# Shaping a nanobody against actinorhodin polyketide synthase

A glutamate sits on a helix near the C-terminus of this target, offering an acidic tip for hydrogen bonds and a short carbon stem to pack against. The target is actinorhodin polyketide synthase from Actinomycetes, possibly just one domain of it, and the binder is a nanobody. Nothing here comes from a binding experiment; every structure and outcome is predicted.

Target sequence: MSEQQFTRSDLTRILLEGAGAEEGVDLNGDILDADFEELGYESLALLETGGRIEREYGISLDDTALTDVHTPRQLIELVNGQLLAAA

Starting nanobody: QVQLVESGGGLVQAGGSLRLSCAASGYTDDTGVMGWFRQAPGKEREGVAAMAFFADLQLYADSVKGRFTISRDKGKNTVYLQMDSLKPEDTATYYCAALQVSDDDDASDHWGQGTQVTVSS

The predicted pose of the binder on its target:
């Protein structure tokens, strides 16, 4: 049994590979509860990030669920919830 | 620290219903993920349903969608699994699980001891 968990480092990697980091934002800093917009990520970037996660982890993320996501913690919780349900 | 206690399992005829409860202690109810796995003898453990707490977001395995409903009682740290239209293939030990995200890249997960659900034909 190899249960996948989606971690903060996984999210940081995917954000950098896709949209990248805004100048002055340290994705390795204390970002879990920061609003994505404050980190420089708009709705389109979050949809792209969601798509990358779906492809890498073989899961489906509902667009409606993604609109409820505002922080890195919430996105990590969404992804892990879907991984738990799909396991 | 975190403890999960499942209850509500039992024997039921096909087409019947059961409601499982998972009481959590030592777990905050504002963030996190709680959910249900199941394992039948000789089979791999599989996910059933999960709730991401930030939006009370309900997530389901395809095999139970439309028949099972996950919910919670805010403030009691209790998650429920309402199981309707039960089938013999739903027979399994059902486990509650909880996960919290941390800054140190270590998502801590916790598991209950399980509750048996047996669906007779």
């Amino acid at each position: 049994m190899s249960e996948q968990q989606f971690t903060r480092s996984d999210l940081t990697r995917i954000l950098l590979e896709g949209a990248g980091a805004e100048e002055g934002v340290d994705l390795n800093g204390d970002i879990l509860d920061a609003d994505f917009e404050e980190l420089g990520y708009e709705s389109l970037a979050l949809l792209e990030t969601g798509g990358r996660i779906e492809r890498e982890y073989g899961i489906s993320l509902d667009d409606t669920a993604l609109t409820d996501v505002h922080t890195p913690r919430q996105l990590i919780e969404l992804v892990n919830g879907q991984l738990l349900a799909a396991a | 620290q975190v403890q999960l206690v499942e209850s509500g399992g039992g024997l039921v005829q096909a087409g019947g219903s059961l409601r499982l409860s998972c009481a959590a202690s030592g777990y905050t109810d504002d963030t996190g993920v709680m959910g249900w796995f199941r394992q039948a003898p000789g089979k791999e453990r599989e996910g059933v349903a999960a709730m991401a707490f930030f939006a009370d977001l309900q997530l389901y395995a395809d095999s139970v969608k439309g028949r099972f409903t996950i919910s919670r009682d805010k403030g009691k740290n209790t998650v429920y699994l309402q199981m309707d239209s039960l089938k013999p293939e739903d027979t399994a030990t059902y486990y509650c699980a909880a996960l919290q995200v941390s800054d140190d890249d270590d998502a801590s997960d916790h598991w209950g001891q399980g509750t048996q659900v047996t669906v007779s034909s």

Numbering runs sequentially along each chain, without an antibody scheme. The glutamate is Glu77, and the nanobody's CDR1 and CDR2 loops both reach it. CDR3 extends toward the target's Leu32 and N-terminal stretch, while the framework meets both ends of the target chain. Each variant makes one change to the current lead, the best design so far, beginning with the starting nanobody.

1. The complex bearing L59G is likely no different in strength from the one formed by the current lead. In CDR2, Leu59 packs against the target's Gly81 and Gln82, whereas glycine only grazes Gln82 and Ala85. The binder's Gln58 gains a backbone hydrogen bond to Gln82, which may help offset the lost packing. The lead keeps its leucine.

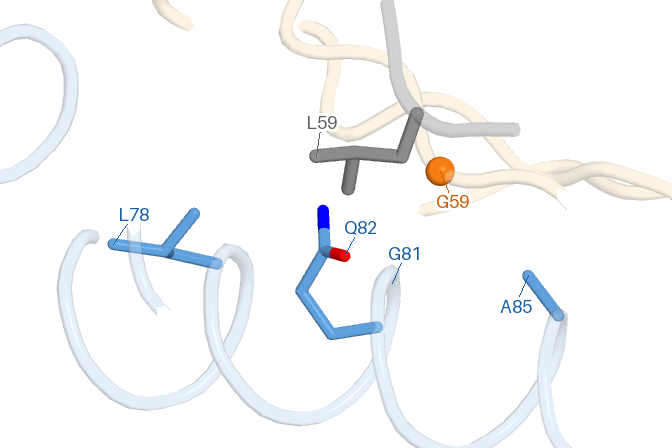
L59G beside the target's Gly81, Gln82 and Ala85, with the old side chain gray, the new one orange and target residues blue. These views use one predicted model apiece and draw its polar contacts as dashes; the text goes by what most predictions agree on, which may be fewer bonds.

2. Against the target, the F54P form is predicted to perform far worse than the current lead. Phe54 in CDR2 lies across five target residues: Asp68, Val69, Gln74, Glu77 and Leu78. With proline, no reliable bound arrangement emerges. Proline both removes the broad aromatic ring and restricts the backbone, and either could be responsible.

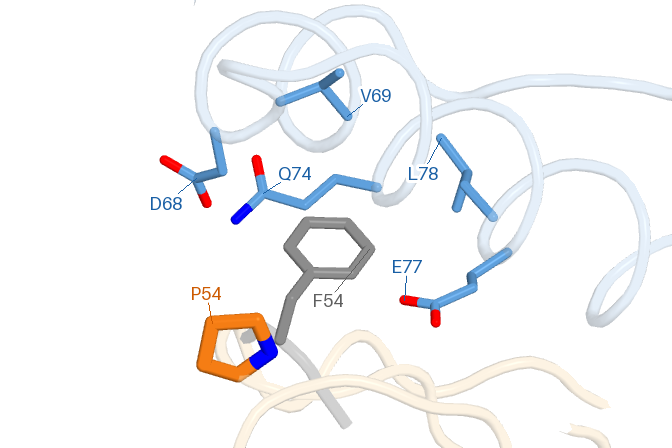
F54P with the target's Asp68, Val69, Gln74, Glu77 and Leu78.

3. When it comes to A55I, predicted binding stays where it was. This CDR2 position rests on the target's Asp68 as either alanine or isoleucine, and elsewhere the binder's Val33 picks up the target's Gly81. The larger side chain finds no new partner, and an aspartate probably offers little reward for extra hydrocarbon. Ala55 stays.

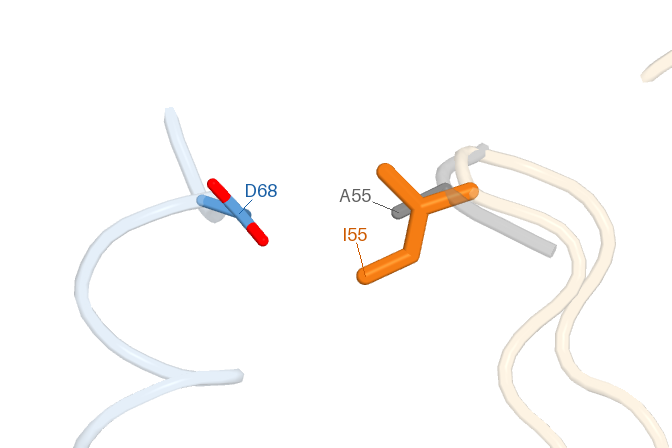
A55I next to the target's Asp68.

4. With D103E in place, the binder is expected to hold the target about as well as before. Asp103 in CDR3 packs on the target's Leu32, close to the like charge of Asp30. The longer glutamate adds a salt bridge to Arg8, a hydrogen bond to the Leu32 backbone and packing on Asp30. The nearby negative charge remains, however, and may cancel those gains. The change is not kept.

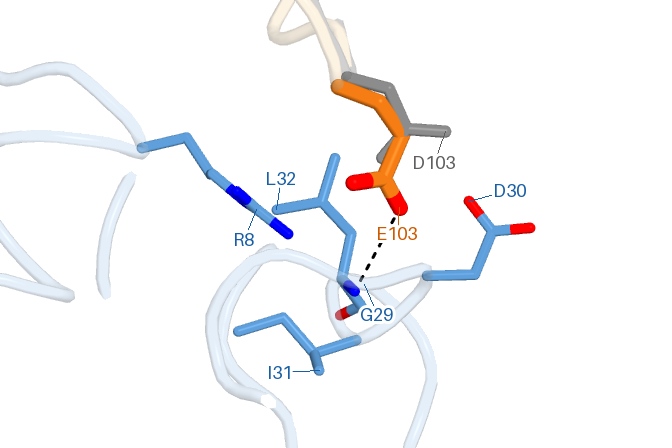
D103E among the target's Arg8, Asp30 and Leu32.

5. V33N likely gives a complex just as tight as the current lead's. Val33 in CDR1 packs on the target's Glu77. Asparagine keeps that contact, hydrogen bonds to the Glu77 backbone and reaches Asn80 and Leu84. Meanwhile, the binder's Ala55 and Leu57 lose their contacts with the target, so this looks like a trade, and valine remains.

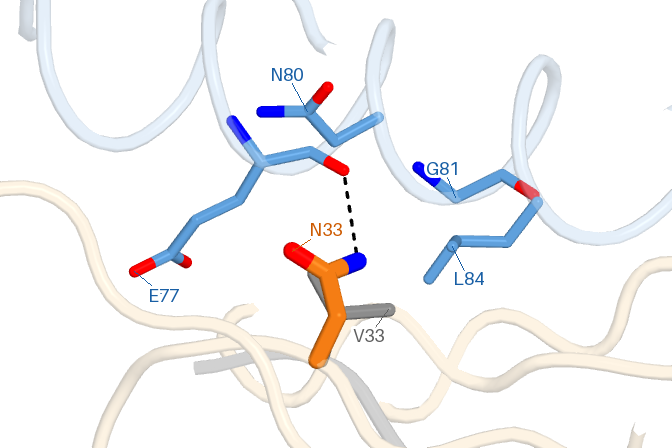
V33N with the target's Glu77, Asn80 and Leu84.

6. The G35R form performs worse than the current lead in the predictions. Gly35 in CDR1 just brushes the target's Leu84, and arginine makes only a glancing contact with Asn80. The framework also lets go of the target's Ala87, losing both the packing from Phe37 and a backbone hydrogen bond from Gly47. A long, charged side chain may be hard to accommodate here without shifting the target's tail.

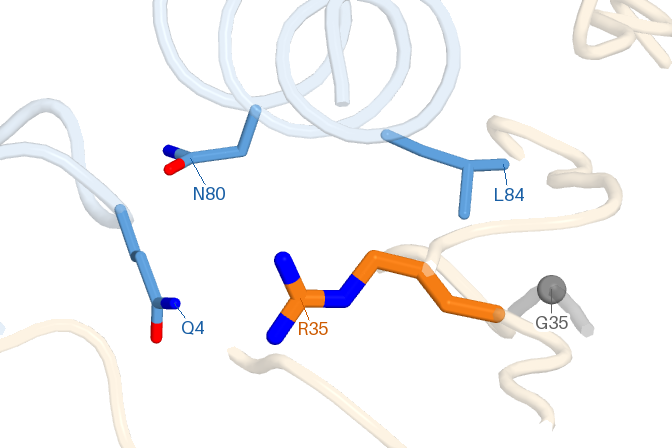
G35R near the target's Asn80 and Leu84.

7. As for D105E, modelled binding holds steady. Asp105 in CDR3 packs on the target's Thr7 and Ser9, and hydrogen bonds to the backbone of Arg8 and Ser9 and to the Ser9 side chain. Glutamate keeps no consistent contact, though the binder's Trp111 now meets the target's Met1. Losing so much at no apparent cost suggests that these bonds contribute little overall. The lead retains aspartate.

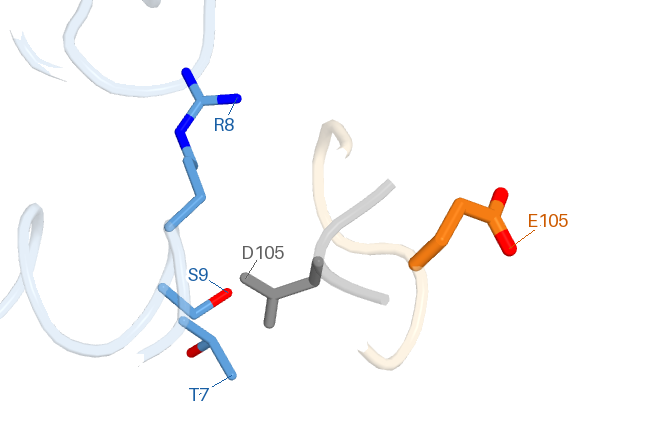
D105E beside the target's Thr7, Arg8 and Ser9.

8. Carrying A97G, the binder should bind much as the current lead does, according to the prediction. Neither alanine nor glycine at this spot near the start of CDR3 touches the target consistently. Elsewhere, the binder's Asp103 gains a backbone hydrogen bond to Arg8, and its Phe37 loses Ala87. The methyl group seems to matter little to the interface, and the lead is unchanged.

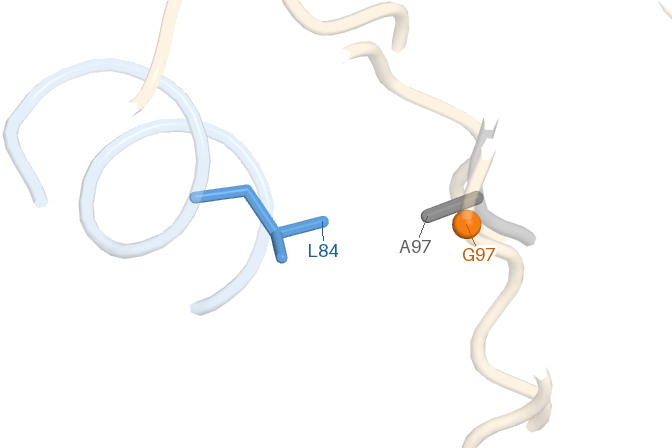
A97G with the target's Leu84.

9. The complex with A52G is predicted to be far looser than with the current lead. Ala52 in CDR2 has only light contact with the target's Glu77 and Leu78, yet glycine leaves the binder without a convincing docked position. So little contact hardly explains so large an effect. Perhaps a side chain here fills space against the helix or steadies the loop that carries Phe54.

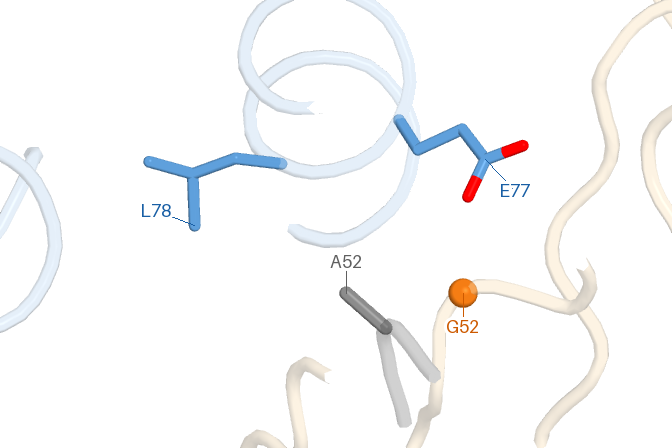
A52G facing the target's Glu77 and Leu78.

10. Against the target, the L99R form is computed to be on a par with the current lead. Leu99 in CDR3 packs on the target's Asn80. Arginine packs on Gln5, Asn80 and Leu84, and hydrogen bonds to Asn80 and the Gln4 backbone. The binder's Val33 also gains contacts, but Ala50, Ala55 and Val101 each lose one. The interface seems rearranged without net benefit, so leucine stays.

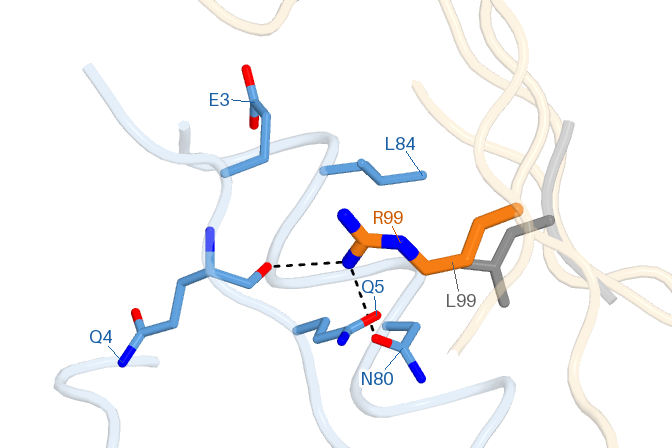
L99R among the target's Gln4, Gln5, Asn80 and Leu84.

11. With D109T, predicted binding does not move. Asp109 in CDR3 hydrogen bonds to the target's Gln5, and threonine does the same. A glutamine amide can pair with either a carboxylate or a hydroxyl, so the negative charge appears unnecessary. The change is not carried forward.

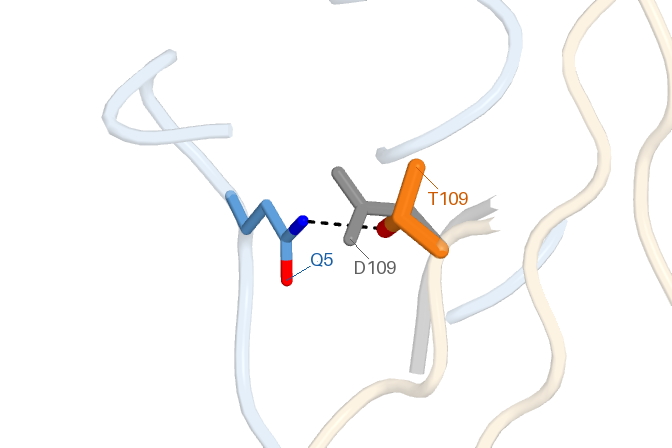
D109T next to the target's Gln5.

12. With A107I in place, the binder is expected to bind the target better. Ala107 in CDR3 scarcely reaches the target's Gln5, while isoleucine packs against it. The larger, branched side chain probably fills space along the N-terminal stretch. Elsewhere, the binder's Asp103 no longer sits by the like-charged Asp30, which may help, and its Asp109 gives up the hydrogen bond to Gln5. This variant becomes the current lead.

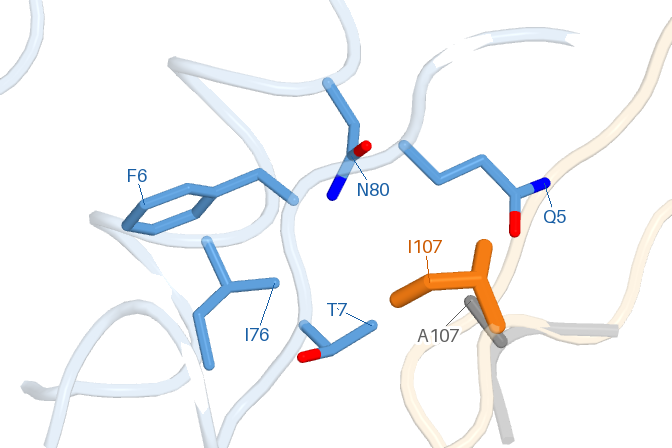
A107I with the target's Gln5, Phe6, Thr7, Ile76 and Asn80.

13. Adding D109L to the new lead likely leaves the complex no tighter and no looser. Asp109 now only skims the target's Gln5, and leucine only skims Leu84. A few packing contacts slip elsewhere, without evident cost. The hydrophobic side chain seems to find nothing substantial to bury itself against, and it is not adopted.

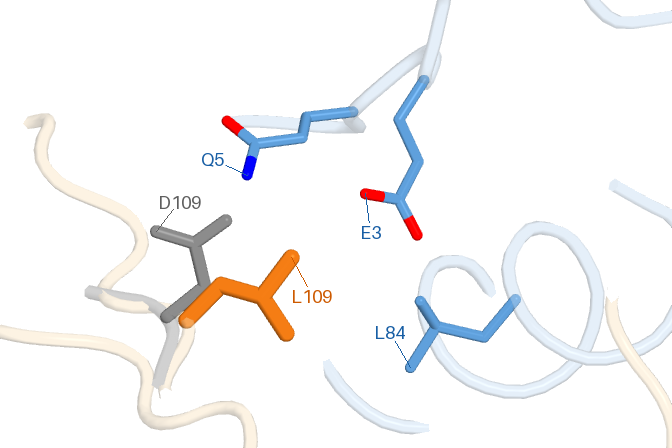
D109L near the target's Gln5 and Leu84.

14. The T31S form matches the current lead in predicted performance. In this lead, Thr31 of CDR1 lightly touches the target's Glu77, and serine is similarly marginal against Arg73 and Glu77. The change keeps the hydroxyl and removes a methyl group that apparently does little work. Threonine stays.

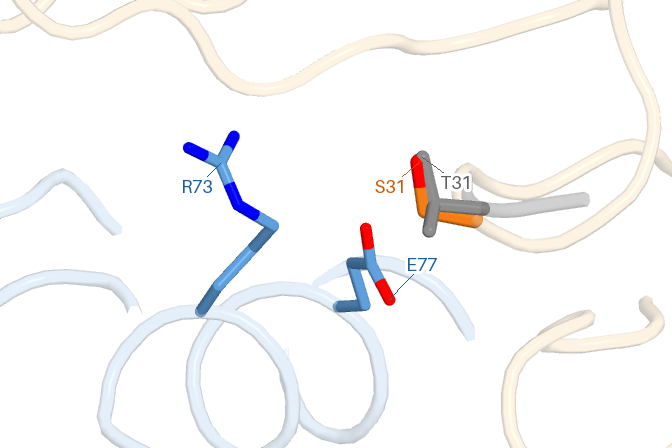
T31S beside the target's Arg73 and Glu77.

15. When it comes to V101Y, predicted binding gets worse. Val101 in CDR3 packs on the target's Leu32 and Ile76 and makes a backbone hydrogen bond to Arg73. Tyrosine packs on Ile76 and Glu77 but loses both Leu32 and that bond. A new hydrogen bond from the binder's Thr31 to Glu77 does not make up the difference. The ring is probably too large for the space that valine occupies.

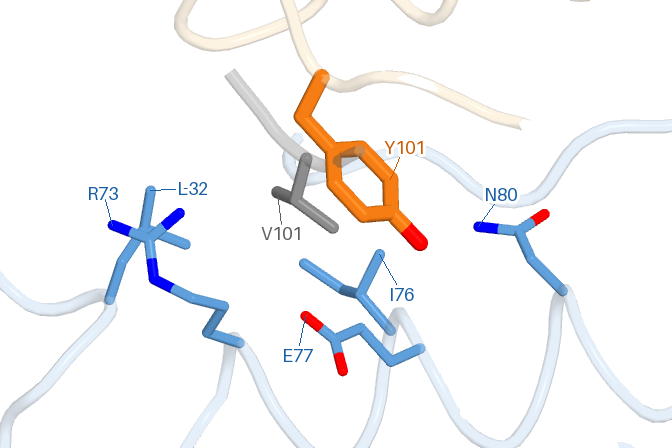
V101Y among the target's Leu32, Arg73, Ile76 and Glu77.

16. Given V101R, the binder is expected to bind far worse than the current lead. No dependable complex is modelled, so there are no new contacts to examine. Arginine would put a long, charged side chain where valine meets the target's hydrophobic Leu32 and Ile76, close to the positive Arg73. Together with the tyrosine result, this suggests a site suited to something compact and nonpolar.

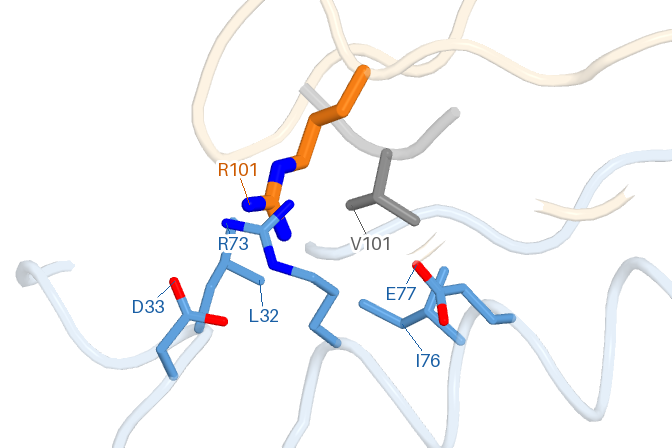
V101R laid onto the earlier design's pose, near the target's Leu32, Arg73 and Ile76.

17. The complex bearing D109N is likely as stable as the current lead's. Asparagine, like aspartate, has only a faint contact with the target's Gln5. Elsewhere, the binder's Leu59 gains Leu78 and its Phe37 loses Leu84. With threonine, leucine and asparagine all making no clear difference, position 109 looks peripheral, and it remains aspartate.

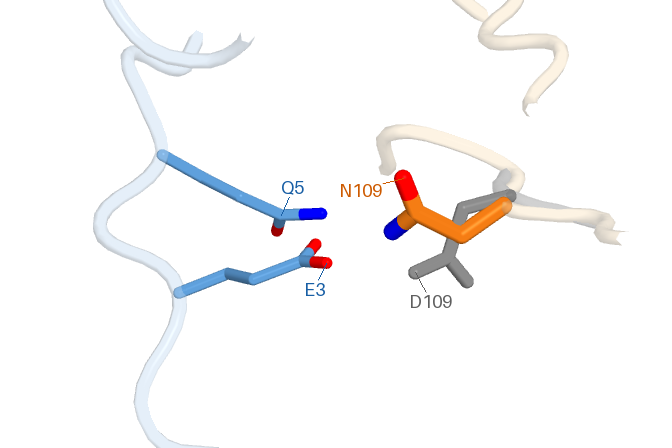
D109N with the target's Glu3 and Gln5.

18. Against the target, the A52V form is predicted to outperform the current lead. Where Ala52 only brushes the target's Glu77, valine packs on both Glu77 and Leu78. Nearby, the binder's Leu57 shifts from Ala65 to Asp62, and its Ala55 leaves Asp68. The progression from glycine through alanine to valine suggests that modest nonpolar bulk fills a gap against the helix. Val52 joins Ile107 in the current lead.

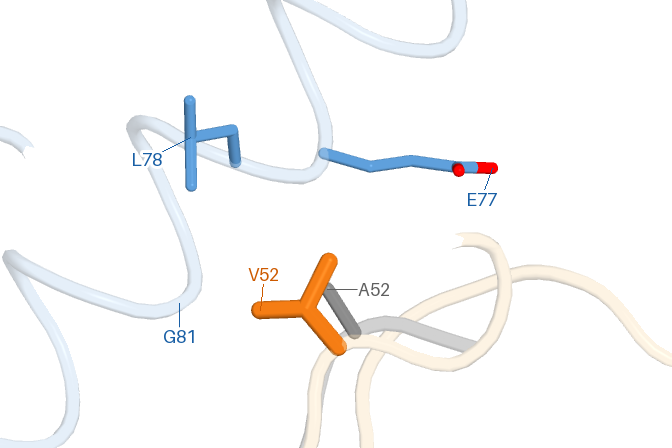
A52V facing the target's Glu77, Leu78 and Gly81.

19. As for D103K, computed binding stays level. In the current lead, Asp103 forms a salt bridge with the target's Arg73. Lysine loses it and just grazes Leu32, while the binder's Arg45 and Asp105 gain packing on Met1 and Arg8, respectively. Tolerance of a reversed charge suggests that the bridge is not essential. The lead keeps aspartate.

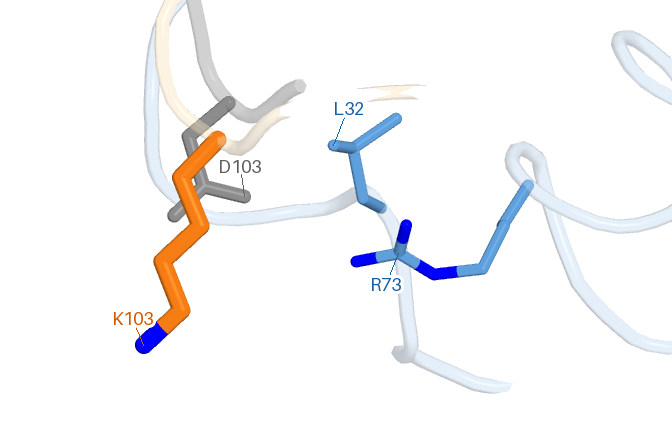
D103K near the target's Leu32 and Arg73.

The best design overall is A52V+A107I, which is predicted to bind far better than the starting nanobody and has a confidently modelled interface.

Final nanobody: QVQLVESGGGLVQAGGSLRLSCAASGYTDDTGVMGWFRQAPGKEREGVAAMVFFADLQLYADSVKGRFTISRDKGKNTVYLQMDSLKPEDTATYYCAALQVSDDDDISDHWGQGTQVTVSS

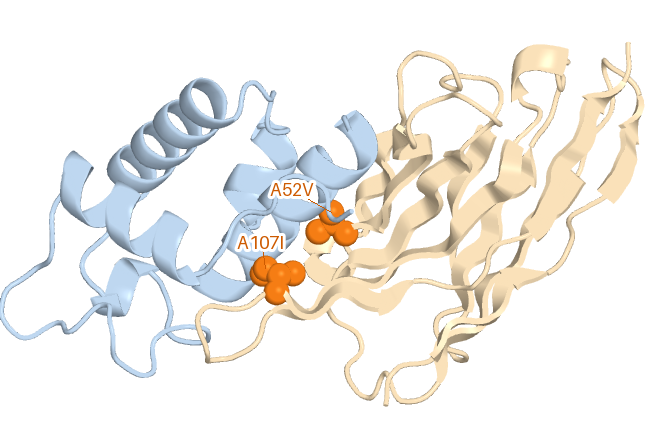
The whole final complex, with the target pale blue, the binder pale orange and the side chains that differ from the start as orange spheres.

What does this target want from a binder? The predictions favor close, nonpolar packing around the helix that carries Glu77. On the binder, that means a small branched side chain at 52 against the target's Glu77 and Leu78, and a compact hydrophobic one at 101 against Leu32 and Ile76, with its backbone bonded to Arg73. They also favor isoleucine over alanine at 107, which in the final design lies along the target's Gln5, Phe6 and Thr7. The broad ring of Phe54 looks worth keeping, although proline is the only alternative tried. Backbone hydrogen bonds from the binder's Gly32 to Glu77 and from its Gly47 to Ala87 further secure the modelled complex.

The predictions argue against glycine at 52, proline at 54, arginine at 35, and tyrosine or arginine at 101. Extra hydrogen bonds or salt bridges at binder positions 33, 99 and 103 bring no clear predicted gain, and the changes tried at 31, 55, 59, 97, 105 and 109 make little difference. The modelled gains come from enlarging small side chains that almost reach the target until they pack against it.